The target is elongation factor P from Endomicrobium trichonymphae: MISTSDFKNGTNILVDGEPYQIAWFQNHKPGKGGAVMRVKLRHLKKGGIIERTFKSGEKFKALTITRQKKRFLYKESNNFNFMDMDTYEQITVHPELLGKMVNFLKENLEVEAIYLENELIGIDLPVIIEMTIAEAEHGIKGDSVSNTTKTAKLETGADIHVPLFIKEGDRIKVDTRTGEYVERA

The starting design is a 70-residue minibinder: ALAAVHYIIEILLYLYQALRRLYRRLKRSRGGNKAAQRIVRRIIRRLQRILRRAQRIYRRLKRRRRRRNQ

Here is the predicted structure of the unmutated complex.
Amino acid sequence: MISTSDFKNGTNILVDGEPYQIAWFQNHKPGKGGAVMRVKLRHLKKGGIIERTFKSGEKFKALTITRQKKRFLYKESNNFNFMDMDTYEQITVHPELLGKMVNFLKENLEVEAIYLENELIGIDLPVIIEMTIAEAEHGIKGDSVSNTTKTAKLETGADIHVPLFIKEGDRIKVDTRTGEYVERA
Amino acid sequence: ALAAVHYIIEILLYLYQALRRLYRRLKRSRGGNKAAQRIVRRIIRRLQRILRRAQRIYRRLKRRRRRRNQ
Repeated sequence: MISTSDFKNGTNILVDGEPYQIAWFQNHKPGKGGAVMRVKLRHLKKGGIIERTFKSGEKFKALTITRQKKRFLYKESNNFNFMDMDTYEQITVHPELLGKMVNFLKENLEVEAIYLENELIGIDLPVIIEMTIAEAEHGIKGDSVSNTTKTAKLETGADIHVPLFIKEGDRIKVDTRTGEYVERA
Repeated sequence: ALAAVHYIIEILLYLYQALRRLYRRLKRSRGGNKAAQRIVRRIIRRLQRILRRAQRIYRRLKRRRRRRNQ
């Protein structure tokens, strides 16, 4: 249990049975009544921010976020299978939790699995990863003035825009947050 | 022993991933070699069971080492 005096930005607490992270807080002493804590809470699973006011000294259950290293193994039946790098236990992750990250999940990529207590709530990829170009366009048809990039396919099958000099078989660095080409590897 | 099981797991993973890639190529072939597809799928399933067993052995040995080091 923690009190409002223990609040920090990033503190994780249970409020009305739901998990939140403190995004902002301010202690306030009105002219009448006792001191209060005004907070903005980010929902850890659903997203979104709500505003709440608590009495100073009010106590809350603190929640623990942990991170575990996993290695991506394979896709099967639209699900993605990972192996824990400490225990070697396999876990299955639904594509809904991954979203656009599926475009960068190459075999044996190491990732971090994010747990709220014992529940998997997310996966973080390395910000920059090296990937091999499986297919590349031969030039861009049309106006030559507009041609600064071309479409290529990553080893995962996902499309990416790359400079014209990139060829099939080249290794590149990709930003997994934006999905964009960074540089040659 | 722990190191040996680790290397076995890595070898099994390599083979498993390679066989899954082969299976996908076989499925894309038209008029395809259905006998080969069946055989590769069967090998993949058996290999997965062996891999999971090796992973369980690894966890057991790791717990035993931790207890001994206490």

Every structure and effect described here is a prediction, and none rests on a binding measurement.

The binder's R52, in helix 2, only grazes the target's Y74 and Q90, so what does R52H do? Predicted affinity is about unchanged. H52 packs against Q90, but the original arginine probably contributes little and the new contact adds little. The parent sequence, meaning the best design so far, remains the starting one.

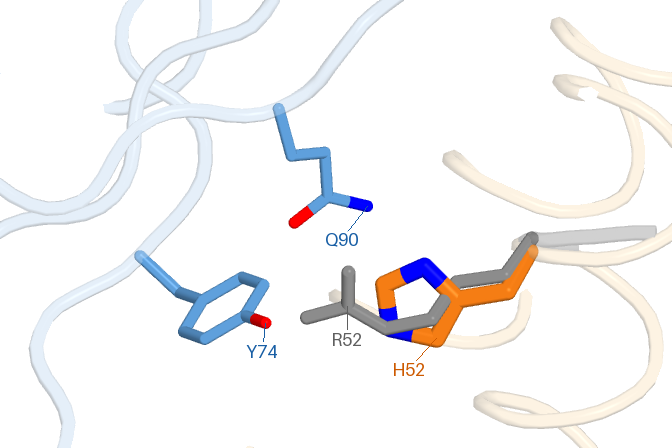
R52H is shown near the target's Y74 and Q90, with the old side chain gray, the new one orange and target residues blue. In every panel, a dashed line is a polar contact in that particular model; the text follows the consensus of the predictions, so the two can differ.

What follows from I9M+R59F, given that I9 in helix 1 rests on the target's Y88 and R59 in helix 2 on its loop residue T87? Predicted affinity falls sharply, and the variant is dropped. M9 still meets Y88, but F59 hardly reaches T87. Elsewhere, the binder's R20 and Q55 lose hydrogen bonds while Y16 and R20 gain polar contacts. Phenylalanine may suit this polar loop poorly, though either change could be responsible.

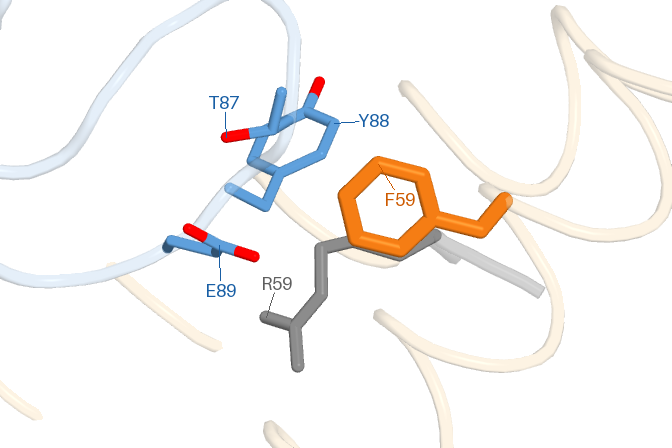
R59F is shown with the target's T87, Y88 and E89.

Does L51A matter, when this helix 2 leucine merely brushes the target's Q90? The change is predicted to impair binding and is not kept. A51 has no lasting contact with the target. So small a loss hardly explains the result, and the leucine may also support the binder's own packing.

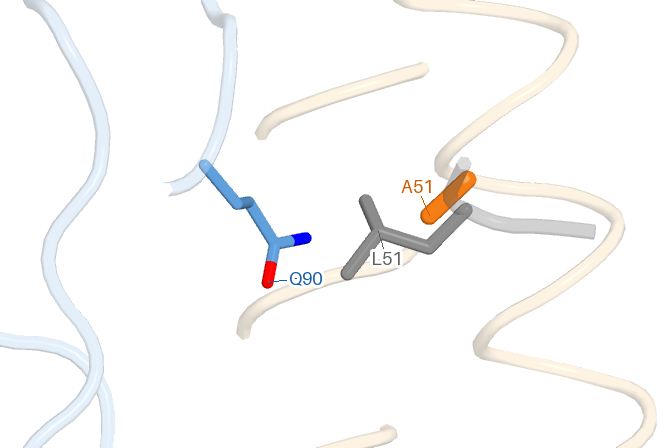
L51A is shown beside the target's Q90.

In helix 1, R20 lies against the target's Y74 and hydrogen-bonds to the backbone of K75, so how does R20H fare? The variant is less likely to bind, by the model, and the parent stays. H20 keeps the Y74 packing but loses the backbone bond, plausibly because it is shorter. The binder's Q48 and Q55 also lose hydrogen bonds, although Y16 gains one to Y74 and R59 forms a salt bridge with the target's E89.

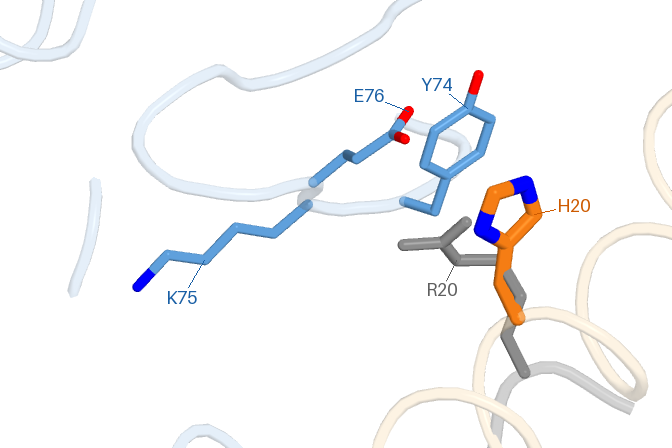
R20H is shown with the target's Y74, K75 and E76.

What happens with E10K+Y16F in helix 1, where E10 forms a salt bridge with the target's R71 and Y16 packs on its Y74? The pair is predicted to impair binding severely and is discarded. No reliable bound arrangement emerges, so there are no new contacts to read. A lysine facing R71 would turn attraction into repulsion, a likely cause, but the loss of the Y16 hydroxyl is not tested separately.

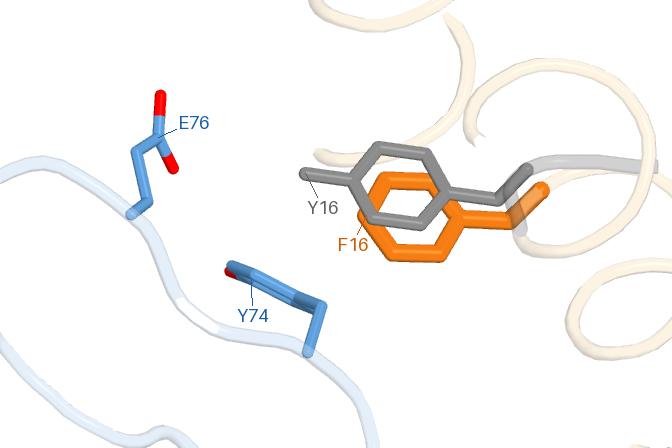
Y16F is shown with the target's Y74 and E76.

How does L13M+R24H compare, with L13 sitting on the target's L73 and M83, and R24, farther along helix 1, just skimming its E107? Predicted affinity falls, leaving the parent in place. M13 touches the same hydrophobic pair, while H24 makes no steady contact. The binder's R20 and R59 gain salt bridges, and Q55 loses its hydrogen bond to the target's Q90. A longer side chain may fit less neatly at 13, or the positive charge at 24 may be missed.

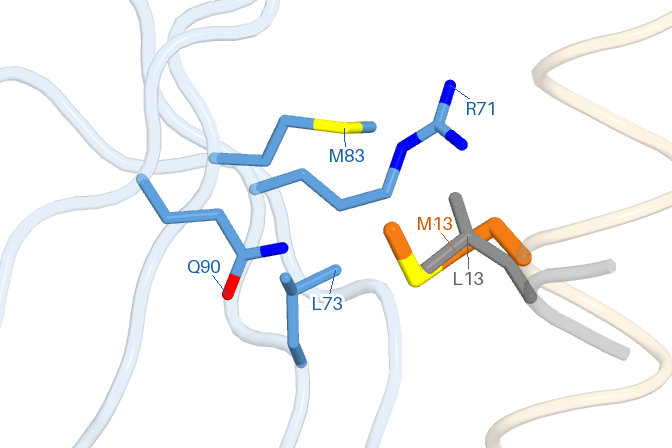
L13M is shown among the target's R71, L73, M83 and Q90.

Y58 in helix 2 packs against the target's Y88, so what is the effect of removing its hydroxyl with Y58F? The variant is about as likely to bind, by the model, and does not replace the parent. F58 holds on to Y88 and also touches T87. The ring seems to do the work here, with the hydroxyl dispensable.

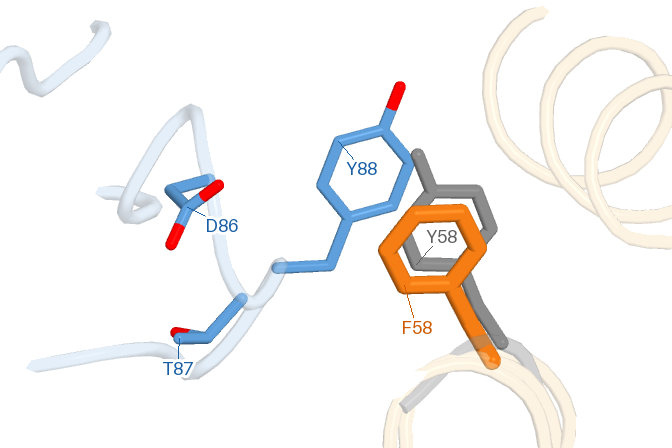
Y58F is shown with the target's D86, T87 and Y88.

What does L13V do to the binder's contact with the hydrophobic strand residues L73 and M83 of the target? It is predicted to improve binding, and this variant becomes the parent sequence. V13 packs on the same residues, so the contacts alone do not explain the gain. A compact side chain may let the helix settle more comfortably against the strands, which would also fit the earlier result with methionine.

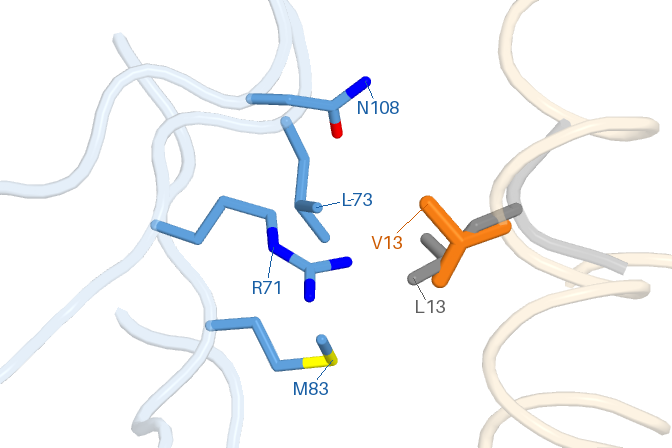
L13V is shown among the target's R71, L73, M83 and N108.

In this parent, R20 still meets the target's Y74 and K75 backbone, I57 in helix 2 has no steady target contact, and R59 packs on T87 and E89, forming a salt bridge with the latter. What does R20H+I57L+R59Q bring? The variant is less likely to bind, by the model, and is set aside. H20 packs on Y74 and E76 without the backbone bond, the binder's Y16 hydrogen-bonds to Y74, and L57 stays clear of the target. Q59 trades the salt bridge for a hydrogen bond to the T87 backbone. R20H is a suspect, given its earlier result, but it is not isolated here.

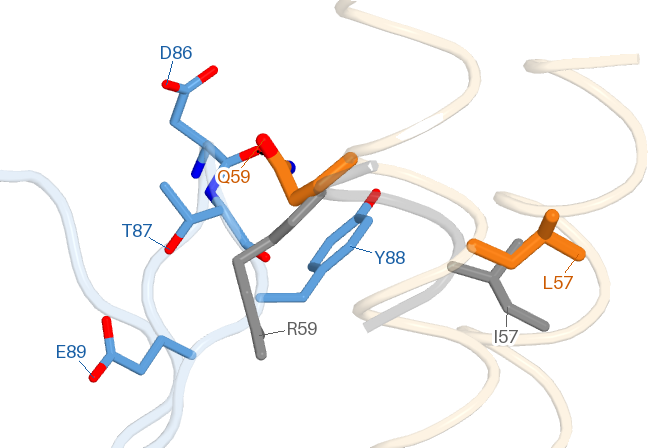
R59Q and I57L are shown with the target's D86, T87, Y88 and E89.

With valine now at 13, what does R20H do alone, replacing the arginine that engages the target's Y74 and K75? Predicted affinity drops, and the parent is unchanged. H20 retains only the Y74 packing, and the binder's Y16 again hydrogen-bonds to that tyrosine. R21 gains packing on the target's E107, while R59 loses packing on E89. In these surroundings, histidine apparently cannot make up for the lost backbone bond.

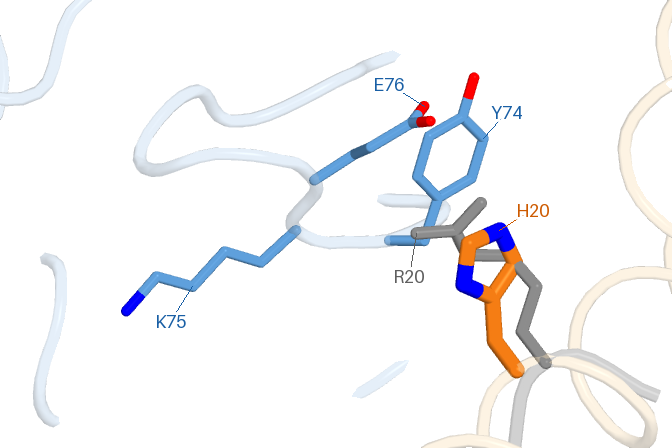
R20H is shown in the V13 design with the target's Y74, K75 and E76.

Q55 in helix 2 now packs on the target's Y88 and hydrogen-bonds to its backbone, so how is Q55H received? Predicted affinity falls steeply, with no dependable model of the complex, and the glutamine stays. As the only change, it marks 55 as a sensitive position. A rigid ring probably cannot reproduce the reach and hydrogen-bonding geometry of the flexible amide.

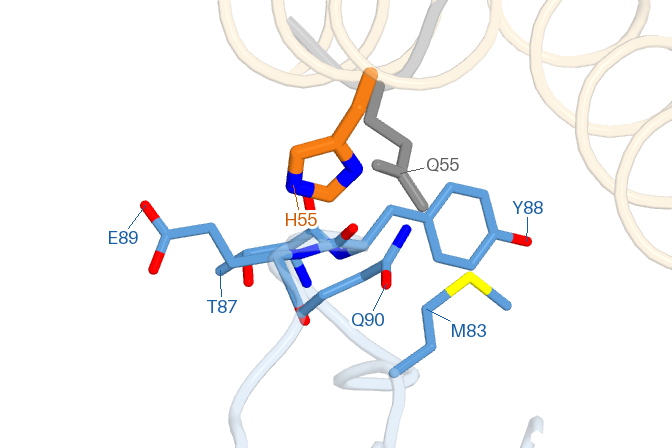
The Q55H variant is laid onto the earlier design's pose, with the target's M83, T87, Y88, E89 and Q90.

What comes of I8L+R20H, which joins a helix 1 position lacking steady target contact to the arginine lying on the target's Y74 and K75? The combination is predicted to impair binding and is not carried forward. L8 remains off the interface. H20 keeps Y74 and loses K75, with the binder's Y16 and R21 gaining the same contacts as before. This resembles R20H alone, suggesting that I8L makes little difference.

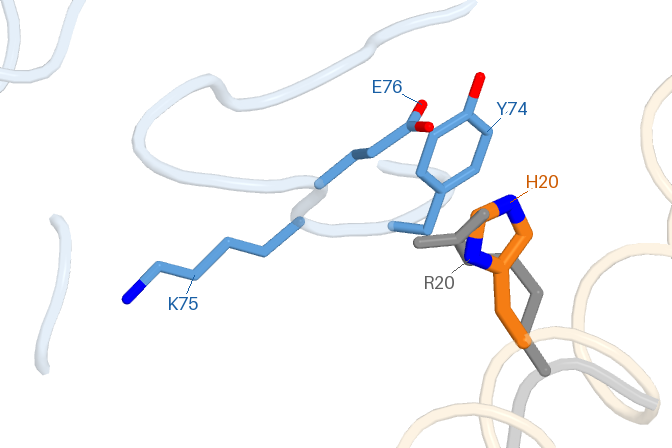
R20H, from the variant with I8L, is shown with the target's Y74, K75 and E76.

And what of Y14A+Y16S+R20H, all in helix 1, where Y14 has no steady target contact, Y16 and R20 both pack on the target's Y74, and R20 also bonds to the K75 backbone? The variant is more likely to bind, by the model, and all three changes enter the parent sequence. A14 stays off the target, S16 only grazes Y74, and H20 packs on it. Since R20H alone is unfavorable, one or both tyrosine replacements must shift the balance. Perhaps a small residue at 16 lets histidine sit better against Y74, but Y14A may contribute too.

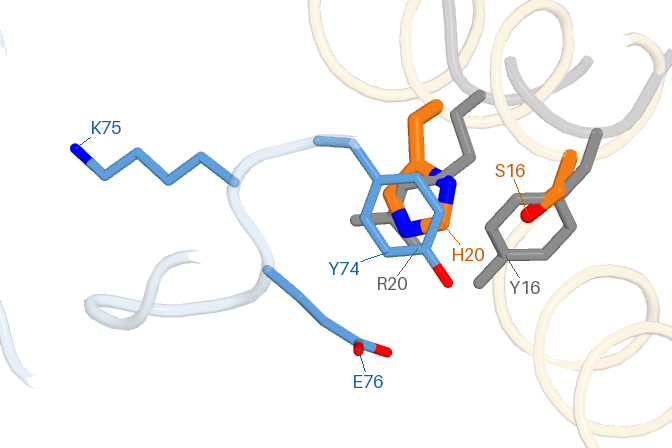
R20H and Y16S are shown with the target's Y74, K75 and E76.

Q17 in helix 1 hydrogen-bonds to the target's L73 backbone and N108 and packs on E107. In helix 2, R59 engages T87 and E89, while K62 forms a salt bridge and a backbone hydrogen bond with D86. How does Q17K+R59L+K62N perform? It is far less likely to bind, by the model, and the parent stands. K17 keeps the N108 bond but merely packs on L73, L59 touches only T87, and N62 loses the target. The binder's R24 gains a bond to the K75 backbone. Stripping polar contacts from both helices probably explains the fall, though no one change can be blamed.

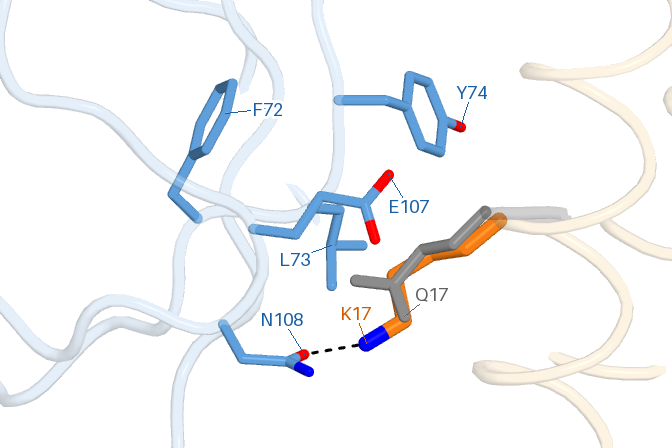
Q17K is shown with the target's F72, L73, Y74, E107 and N108.

What does S16V+Q17Y do, replacing the serine that skims the target's Y74 and the glutamine that engages L73, E107 and N108? Predicted affinity holds roughly level, and the parent is retained. V16 packs on Y74. Y17 hydrogen-bonds to the backbones of F72 and N108 and packs on L73, E107 and N108. Elsewhere, the binder's E10 and R52 gain hydrogen bonds, Q48 loses one and R59 loses its salt bridge. Tyrosine may be tolerated because it still bonds to the target's backbone, at least alongside V16.

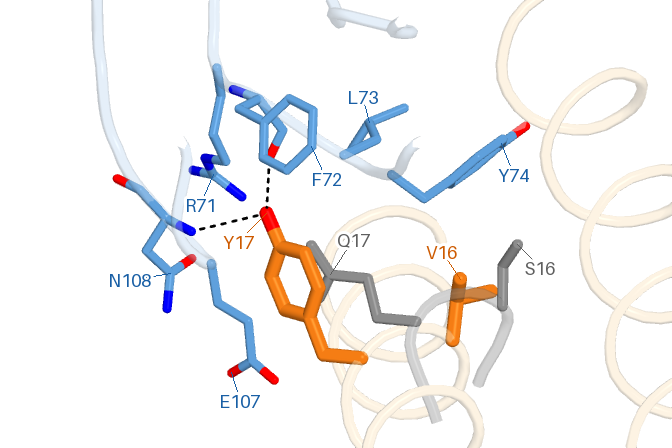
Q17Y and S16V are shown with the target's R71, F72, L73, Y74, E107 and N108.

Besides those contacts of Q17, the parent has Q48 in helix 2 hydrogen-bonding to the target's Y74, and R59 engaging T87 and E89. Where does Q17W+Q48M+R59K lead? It is predicted to impair binding greatly, yields no trustworthy complex and is abandoned. Tryptophan may be too bulky at 17, and methionine cannot replace the hydrogen bond of Q48, but the separate effects are unknown.

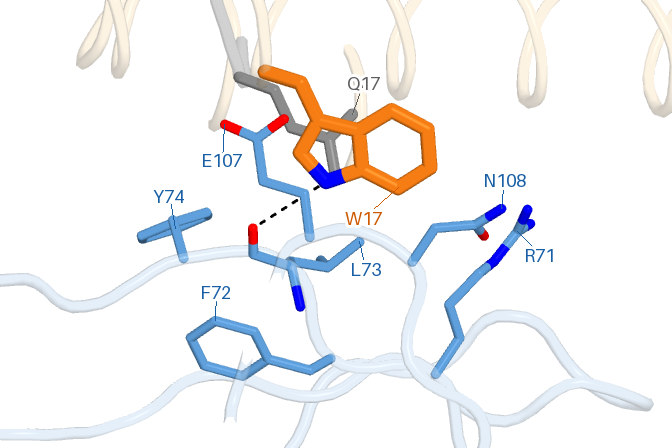
Q17W is shown with the target's R71, F72, L73, Y74, E107 and N108.

How does R52N+R59Q turn out, when R52 only brushes the target's Q90 and R59 packs on T87 and pairs with E89? Predicted affinity rises, and the variant becomes the parent sequence. N52 makes no steady contact. Q59 gives up E89 but packs on T87 and hydrogen-bonds to its backbone, and the binder's Q55 now bonds to that backbone too. These amides may secure the loop better than the salt bridge does. R52N could share the credit, however, and R59Q also appears in an earlier unfavorable combination.

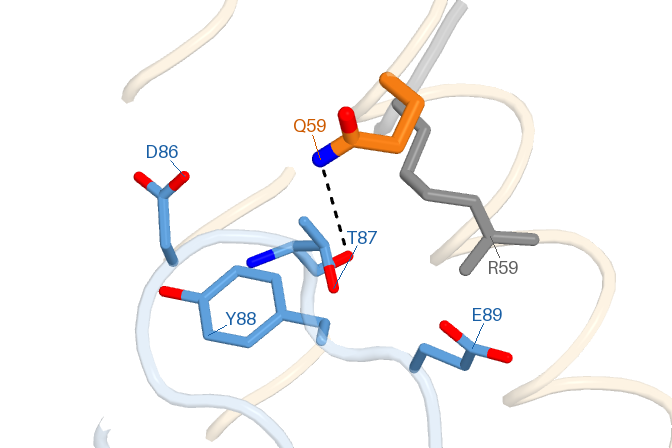
R59Q is shown with the target's D86, T87, Y88 and E89.

What is the effect of H6K+K62R, given that H6 in helix 1 packs on and hydrogen-bonds to the target's Y88, and K62 bonds to its D86 backbone? The pair is predicted to leave binding much the same and is not adopted. K6 keeps the packing without the hydrogen bond, R62 preserves the backbone bond, and the binder's I9 loses contact with the target's M83. Both positions seem to allow some latitude, unless the effects cancel.

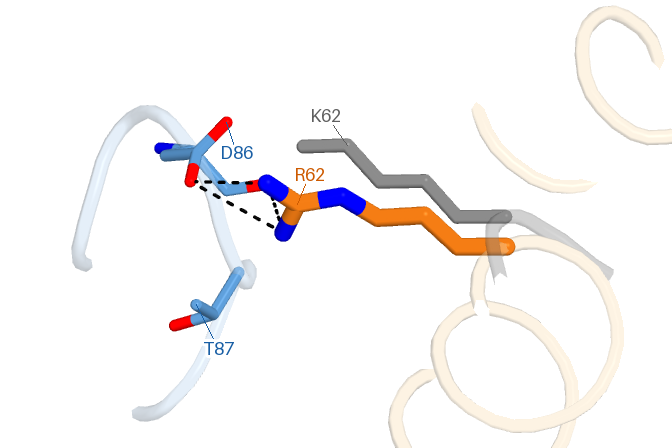
K62R is shown with the target's D86 and T87.

The best design overall carries L13V, Y14A, Y16S, R20H, R52N and R59Q. It has a confidently modelled interface and is far more likely to bind, by the model, than the starting design.

Its sequence is: ALAAVHYIIEILVALSQALHRLYRRLKRSRGGNKAAQRIVRRIIRRLQRILNRAQRIYQRLKRRRRRRNQ

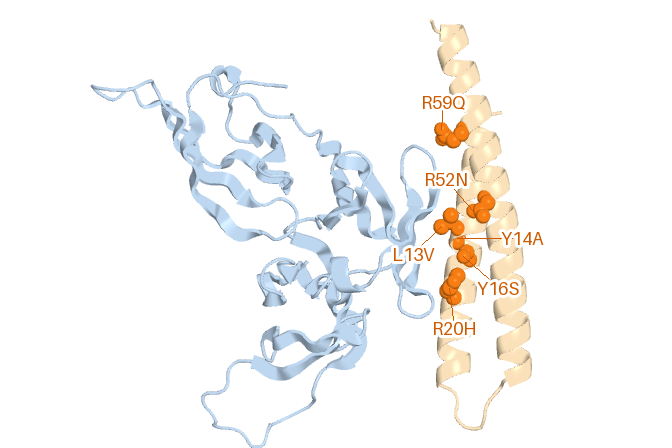
The final complex is shown with the target pale blue, the binder pale orange and the side chains that differ from the start as orange spheres.

For this target, the predictions favor a compact hydrophobic center surrounded by well-placed polar groups. The binder's V13 and I9 cover the target's M83, while H6, I9 and an aromatic ring at 58 pack around its Y88. Along helix 1, the acidic E10 pairs with R71, the basic R21 pairs with E107, and position 17 bonds to the target's backbone through glutamine or, alongside V16, tyrosine. Histidine at 20 packs on Y74 but is favored only together with Y14A and Y16S. Along helix 2, Q48 hydrogen-bonds to the target's Y74 and Q90, Q55 and Q59 to the T87 backbone, and lysine or arginine at 62 to the D86 backbone.

The predictions argue most directly against histidine at 55, alanine at 51 and R20H on its own. With less certainty, since these appear only in combinations, they also disfavor a positive charge at 10, methionine at 9, 13 or 48, lysine or tryptophan at 17, hydrophobic residues at 59 and a short side chain at 62.